Substitutions in a nanobody against a Chloroflexota response regulatory domain

How does a small binder grip a surface where greasy helical side chains lie beside charged residues and polar loops? Covering the nonpolar parts can pay, but any polar group buried along the way loses its water and needs a new partner. That is the problem posed by this response regulatory domain-containing protein from Chloroflexota, and the binder here is a nanobody (VHH). Every structure and outcome below comes from computation, with no binding measured in an experiment.

Target sequence: MTRVFLADSQPDVRSAMRLLLKDLNMQVVGDAADWPTTLSQAFGTQPDLLVVDWDLIPHDTSLRELRATCPAAVVIVLISHLDARKQAALSAGADSFISKGDTPVRIAERLRAAAANIIQP

Starting nanobody: QVQLVETGGGLVQPGGSLKLSCAASGSTFIIWRMGWYRQAPGKQRELVATMTILGSIKSEDSVKGRFTISRDNAKNTVYLQMNSLKPEDTAVYYCNAQQWSGVLTDYWGQGTQVTVSS

The predicted pose of the binder on its target:
């Protein structure tokens, strides 16, 4: 079962993502509302998949800290706007992105594709 | 099934404000998108604003800056704050909800009348 960590400042977004991930048979092993908690709790939980809101990531920080903390995890960034933030998220080191405006089918497709890239024992 | 109940319509003078509310009840599954459409007499129903459960907003250009959509996911309730109302905003306003249960299903409210008139 894919183990997922959620990071988004909005509790309603985290709750909605938990419901969607449950429908995908993925386990949420933790969540956080801020960047420092994301780093510390992601280390403690060792997730397979990190789903992180773009707006939570500090301006002068790439995803290098998160990658160092969870080097084997796949990192997906949630974005509110596809245009400029798509390229910035990829340049910051994300493996993929998800638009918050997409359909549930497209979001599920992205999550399943990310899970398929996780190294299995 | 999902049932939608709109409130907050009425008669208002140009430049005035109204706040519409729409509560979804009946189903325990995800209400993915909620929002508002409007229909003036003799015209097709048109988008006003929608919001996904993840907070992404889509709105018609003619209402941007004047209308604000918001959503309380715990209550399955969507709001439309309408400011700087104009006579051309006169219409029946319909609540829409898209429920996700393997497919998206649209549900519609009965509508609430908004009249902007001197």
């Amino acid at each position: 079962m894919t183990r997922v960590f959620l990071a988004d400042s909005q509790p309603d977004v985290r709750s909605a993502m938990r419901l969607l991930l449950k429908d995908l048979n993925m386990q949420v092993v933790g969540d956080a509302a801020d960047w420092p908690t994301t780093l510390s709790q992601a280390f403690g939980t060792q997730p397979d998949l990190l789903v992180v809101d773009w707006d939570l990531i500090p301006h002068d920080t790439s995803l290098r800290e998160l990658r160092a903390t969870c080097p084997a995890a796949v990192v997906i960034v949630l974005i509110s706007h596809l245009d400029a933030r798509k390229q910035a998220a990829l340049s910051a080191g994300a493996d993929s992105f998800i638009s918050k405006g997409d359909t549930p089918v497209r979001i599920a497709e992205r999550l399943r594709a990310a899970a398929a890239n996780i190294i299995q024992p | 099934q999902v049932q939608l109940v709109e409130t907050g319509g009425g008669l208002v003078q140009p430049g005035g404000s109204l706040k519409l509310s729409c509560a979804a009840s009946g189903s325990t599954f995800i209400i993915w998108r909620m929002g508002w459409y409007r229909q003036a007499p003799g015209k097709q129903r048109e988008l006003v604003a929608t919001m996904t459960i993840l907070g992404s907003i889509k709105s018609e250009d003619s209402v941007k800056g004047r209308f604000t959509i918001s959503r309380d996911n715990a209550k399955n309730t969507v709001y439309l704050q309408m400011n700087s109302l104009k006579p051309e905003d006169t219409a029946v306003y319909y609540c829409n909800a898209q429920q996700w249960s393997g497919v998206l299903t649209d549900y519609w409210g009965q509508g609430t009348q908004v009249t902007v008139s001197s």

Numbering runs sequentially along each chain and follows no antibody scheme. Substitutions are always in the nanobody, and each variant is built on the best design so far and compared with it. Initially that is the starting sequence, which has no reliably predicted placement on the target.

The first variant, L54I/L104R, changes a leucine in CDR2 and another in CDR3, neither with known contacts. It scores below the start and is also not placed reliably. Isoleucine moves a branch toward the backbone and arginine adds a charge, but their effects cannot be separated.

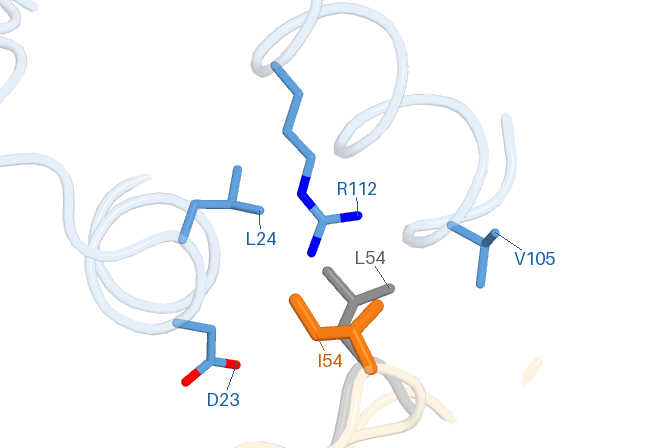
L54I near target D23, L24, V105 and R112, with the old binder laid onto the new pose (old side chain gray, new one orange, target residues blue). In every panel, a dashed line is a polar contact in that particular model; the text follows the consensus of the predictions, so the two can differ.

L54Q changes that CDR2 leucine alone, to a polar amide. This scores below the start, with the docking still uncertain. Losing nonpolar surface may matter, though there are no dependable contacts to check.

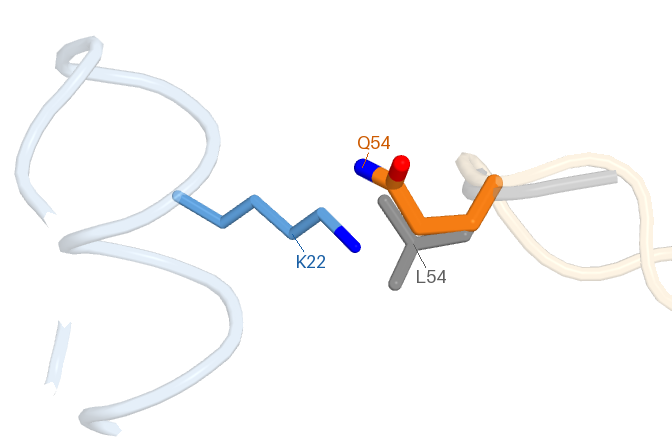
L54Q near target K22, with the old binder laid onto the new pose.

S56R replaces a small CDR2 serine, which has no established partner, with a long cationic side chain. The score falls below that of the start. No convincing complex forms, so the arginine cannot be assigned a salt bridge or a clash.

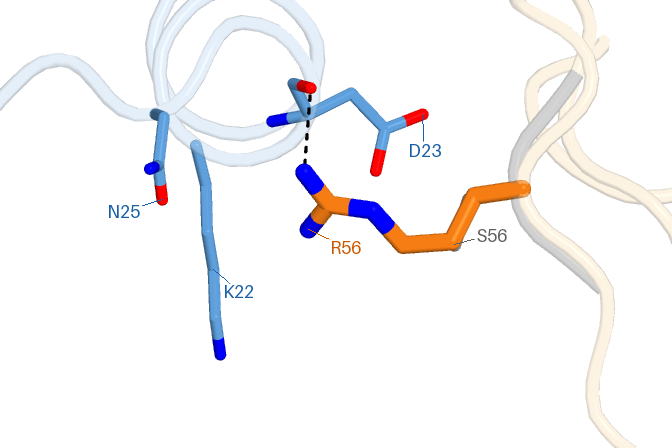
S56R near target K22, D23 and N25, with the old binder laid onto the new pose.

W32F/W100F shrinks a tryptophan in CDR1 and one in CDR3, whose contacts are likewise undefined. The pair scores below the start and leaves the placement unresolved. Both positions stay aromatic but lose ring area and a hydrogen bond donor.

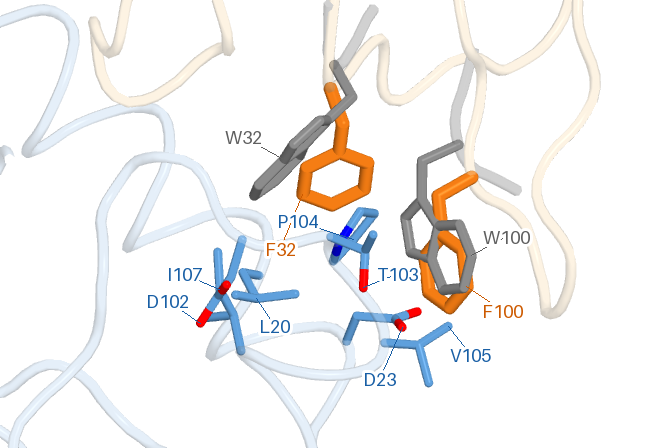
W32F/W100F with target L20, D23, D102, T103, P104, V105 and I107.

R33V/I53K removes a positive charge at the edge of CDR1 and adds one in CDR2, again at positions without known partners. It comes in below the start. The model remains too uncertain to blame either substitution.

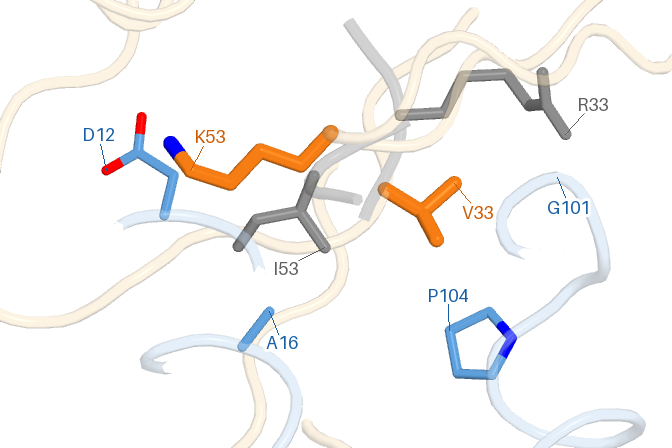
R33V/I53K with target D12, A16, G101 and P104.

I30A trims a CDR1 isoleucine, as yet unplaced, to a methyl group. It scores below the start, with no trustworthy docking. A loss of hydrophobic surface is a plausible cause.

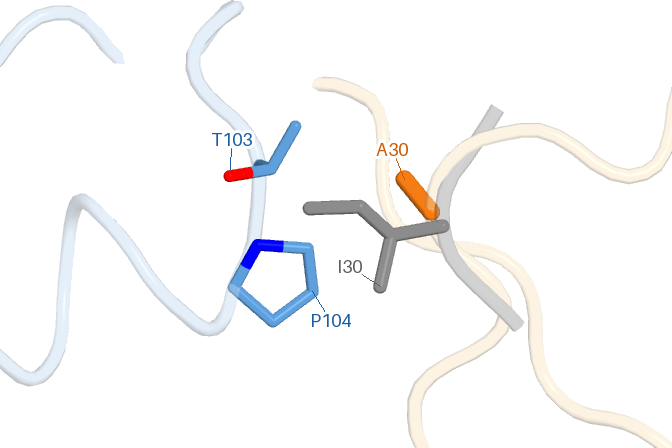
I30A near target T103 and P104, with the old binder laid onto the new pose.

L54D puts a short acidic side chain in place of the unplaced CDR2 leucine. The result is below the start and offers no reliable contacts. A carboxylate is costly to bury, but that explanation is only a guess here.

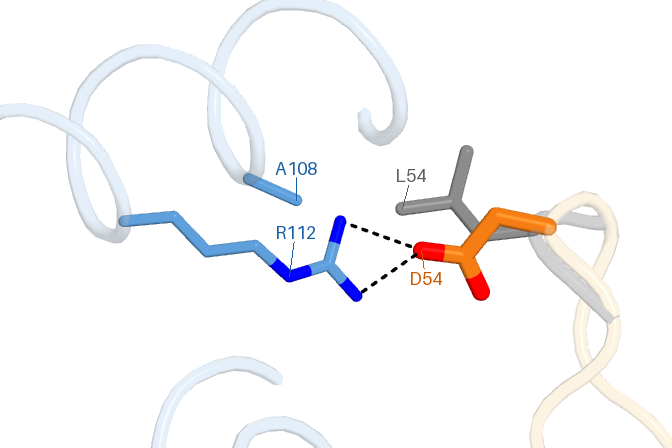
L54D near target A108 and R112, with the old binder laid onto the new pose.

T52N/W100Y changes a CDR2 threonine and the CDR3 tryptophan, neither with a defined partner. It scores far above the start and becomes the best design so far, now with a confidently predicted complex. Nanobody N52 hydrogen bonds to the backbone of target K100, while nanobody Y100 rests against target L20, P104 and V105. An amide suits an exposed loop backbone, and a flat ring suits a patch of aliphatic side chains. Together they may fix the nanobody's orientation, but neither can take the credit alone. Both are carried forward.

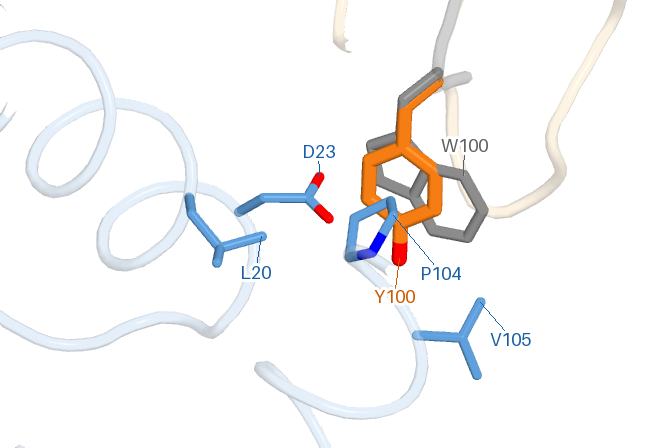
The W100Y substitution with target L20, D23, P104 and V105.

W32R changes the CDR1 tryptophan, which in this complex lies against target P104 and I107. The variant scores far below the best design so far, and the reliable placement is lost. Aromatic faces stack well on proline rings, and a flexible, charged arginine is probably a poor stand-in on this nonpolar spot.

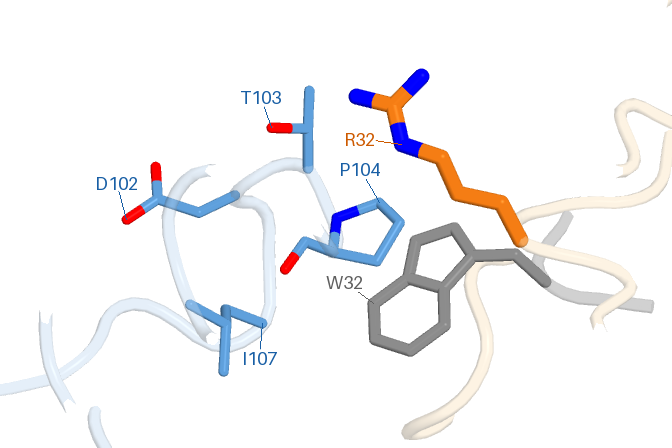
W32R with target D102, T103, P104 and I107, the variant laid onto the earlier design's pose.

L54I is now made alone, at a leucine that touches target V13, M17 and K100. It lands far below the best design so far, and the docking becomes uncertain. Leucine and isoleucine have the same size and similar hydrophobicity, so shape is the likely issue. Branching next to the backbone could spoil the fit or alter the CDR2 loop. With the earlier glutamine and aspartate results, this suggests a preference for leucine in particular.

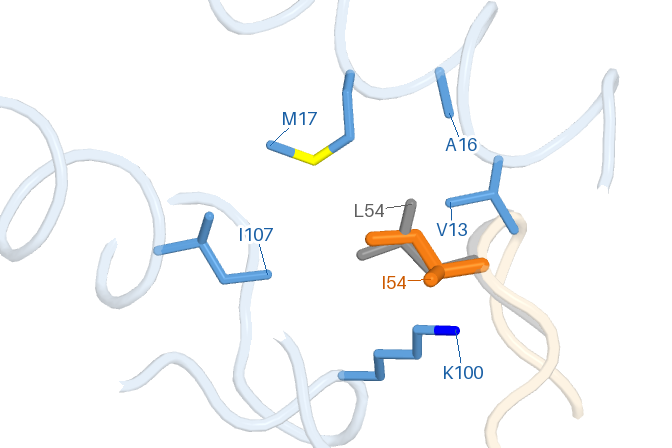
L54I with target V13, A16, M17, K100 and I107.

S56W puts a large aromatic group where the CDR2 serine only grazes target K100 and G101. This scores above the best design so far and is kept. The tryptophan lies against target S80, K100 and G101. Glycine leaves its backbone open and lysine has a long aliphatic stem, so even these polar loops can plausibly support a flat ring that serine is too small to imitate.

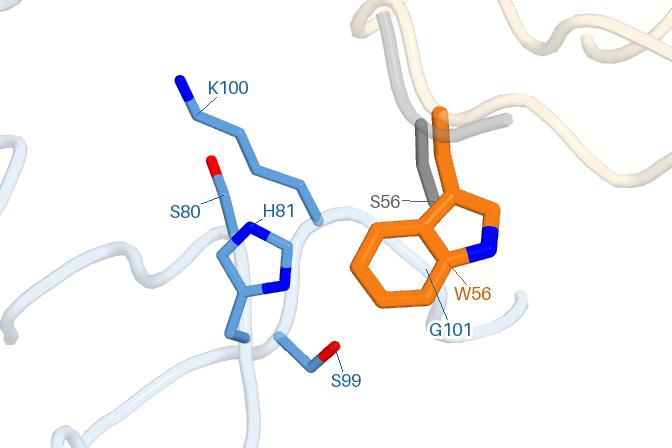
S56W with target S80, H81, S99, K100 and G101.

W32F, this time alone, shrinks the ring that covers target P104 and I107. The score drops far below the best design so far. Phenylalanine still touches both residues, so the list of partners does not explain the loss. The broader indole may cover them more fully or brace the nanobody's own loops. Being aromatic is apparently not enough.

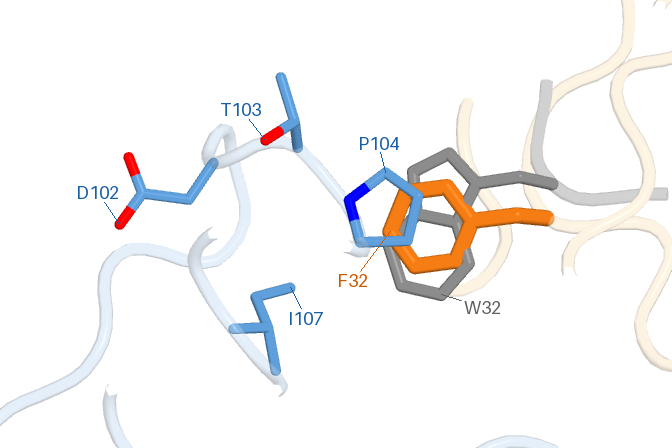
W32F with target D102, T103, P104 and I107.

W56Q swaps the tryptophan on target S80, K100 and G101 for a flexible amide. It scores far below the best design so far, even though glutamine reaches the same residues. Presumably reaching them is worth less than covering them with a broad, rigid surface.

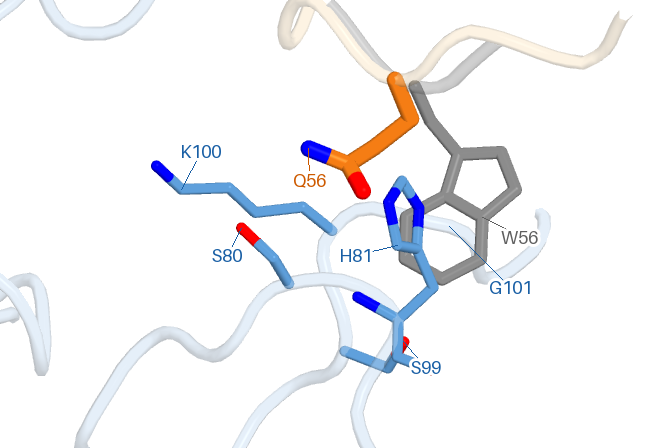
W56Q with target S80, H81, S99, K100 and G101.

W56N puts a shorter amide in place of that same tryptophan on target S80, K100 and G101. This scores below the best design so far. Asparagine keeps only the G101 contact, and elsewhere nanobody N73 comes to touch target D12. Why it loses less than glutamine is unclear from these contacts, although the new one might offset some of the loss. Both results fit a preference for the large ring.

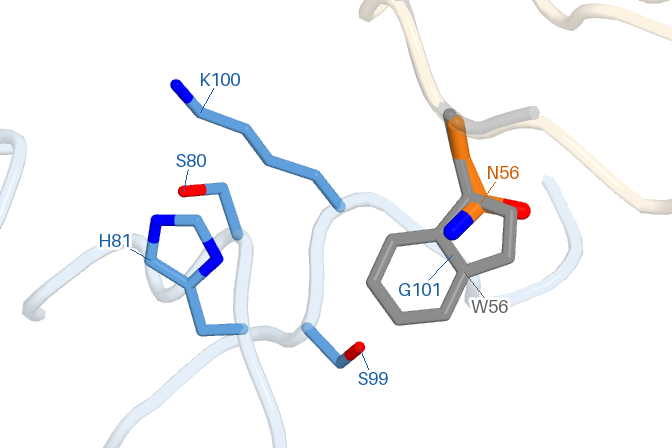
W56N with target S80, H81, S99, K100 and G101.

Y100V replaces the CDR3 tyrosine that spans target L20, P104 and V105 with a small branched side chain. The variant falls far below the best design so far. Valine touches only P104, so it is likely too short to bridge the two helices. Tyrosine thus matters in this design, though bulk alone is no guarantee, since the starting sequence has tryptophan here (along with T52) and does not dock reliably.

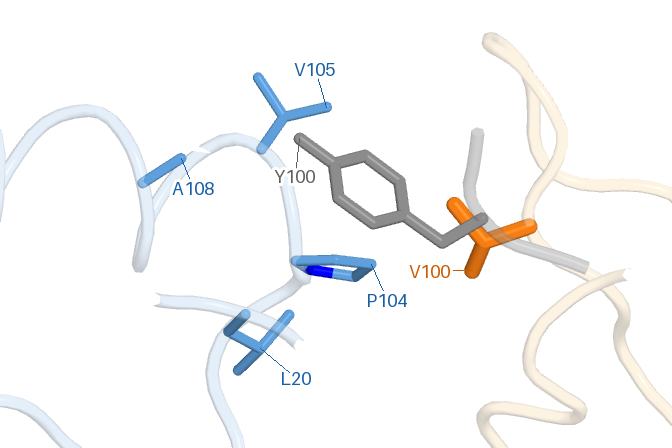
Y100V with target L20, P104, V105 and A108.

I53L exchanges isomers at a CDR2 position that touches target A16. It scores above the best design so far and is carried forward. Leucine has the same partner, so no new contact accounts for the gain. Moving the branch away from the backbone may let it sit more comfortably over the small alanine, or ease the turn of the loop.

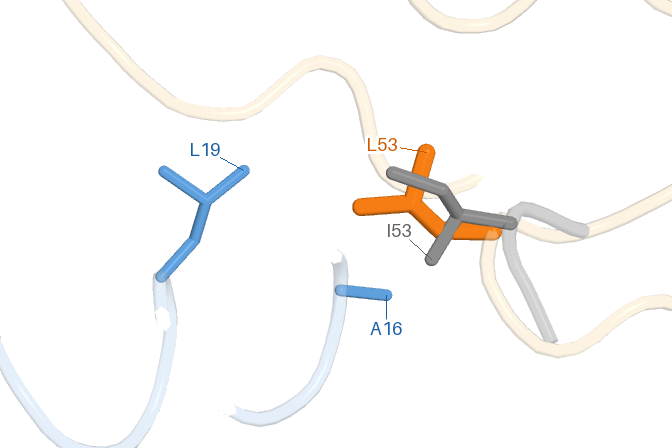
I53L with target A16 and L19.

W32F is repeated with L53 in place, the tryptophan still lying on target P104 and I107. It scores far below the best design so far. Phenylalanine again keeps both partners, and the same loss on a second background strengthens the inference that this position needs the full indole.

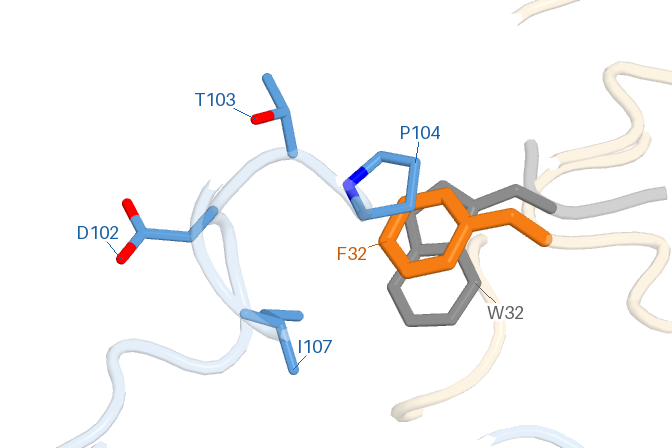
W32F in the L53 background, with target D102, T103, P104 and I107.

The best design overall is T52N/I53L/S56W/W100Y, which scores far above the start and has a confidently predicted interface.

Final nanobody: QVQLVETGGGLVQPGGSLKLSCAASGSTFIIWRMGWYRQAPGKQRELVATMNLLGWIKSEDSVKGRFTISRDNAKNTVYLQMNSLKPEDTAVYYCNAQQYSGVLTDYWGQGTQVTVSS

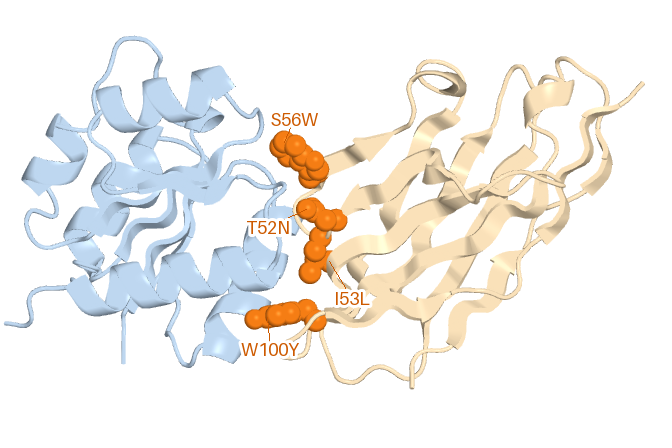
The final complex, with the target pale blue, the nanobody pale orange and the side chains that differ from the start as orange spheres.

For this target, the predictions favor a mostly hydrophobic, closely shaped binding surface. The region around target P104 takes two aromatics from the nanobody, W32 on P104 and I107, and Y100 across L20, P104 and V105. Nanobody L104 adds contact with target T103, P104 and V105, and nanobody I30 covers target L19 and L20, although neither is varied once the complex is well defined.

In CDR2, the predictions favor leucine at 53 over target A16, leucine at 54 against target V13, M17 and K100, and tryptophan at 56 over target S80, K100 and G101. Nanobody N52 supplies a hydrogen bond to the target K100 backbone, but its contribution is never tested alone.

The changes that the predictions disfavor are a smaller ring or a charge at nanobody position 32, valine at 100, amides at 56, and isoleucine at 53 or 54. Polar residues at 54 also fare poorly, on weaker evidence. Substitutions that look conservative deserve particular care here, because a side chain can keep its hydrophobicity, and even all its partners, and still score far below the one it replaces.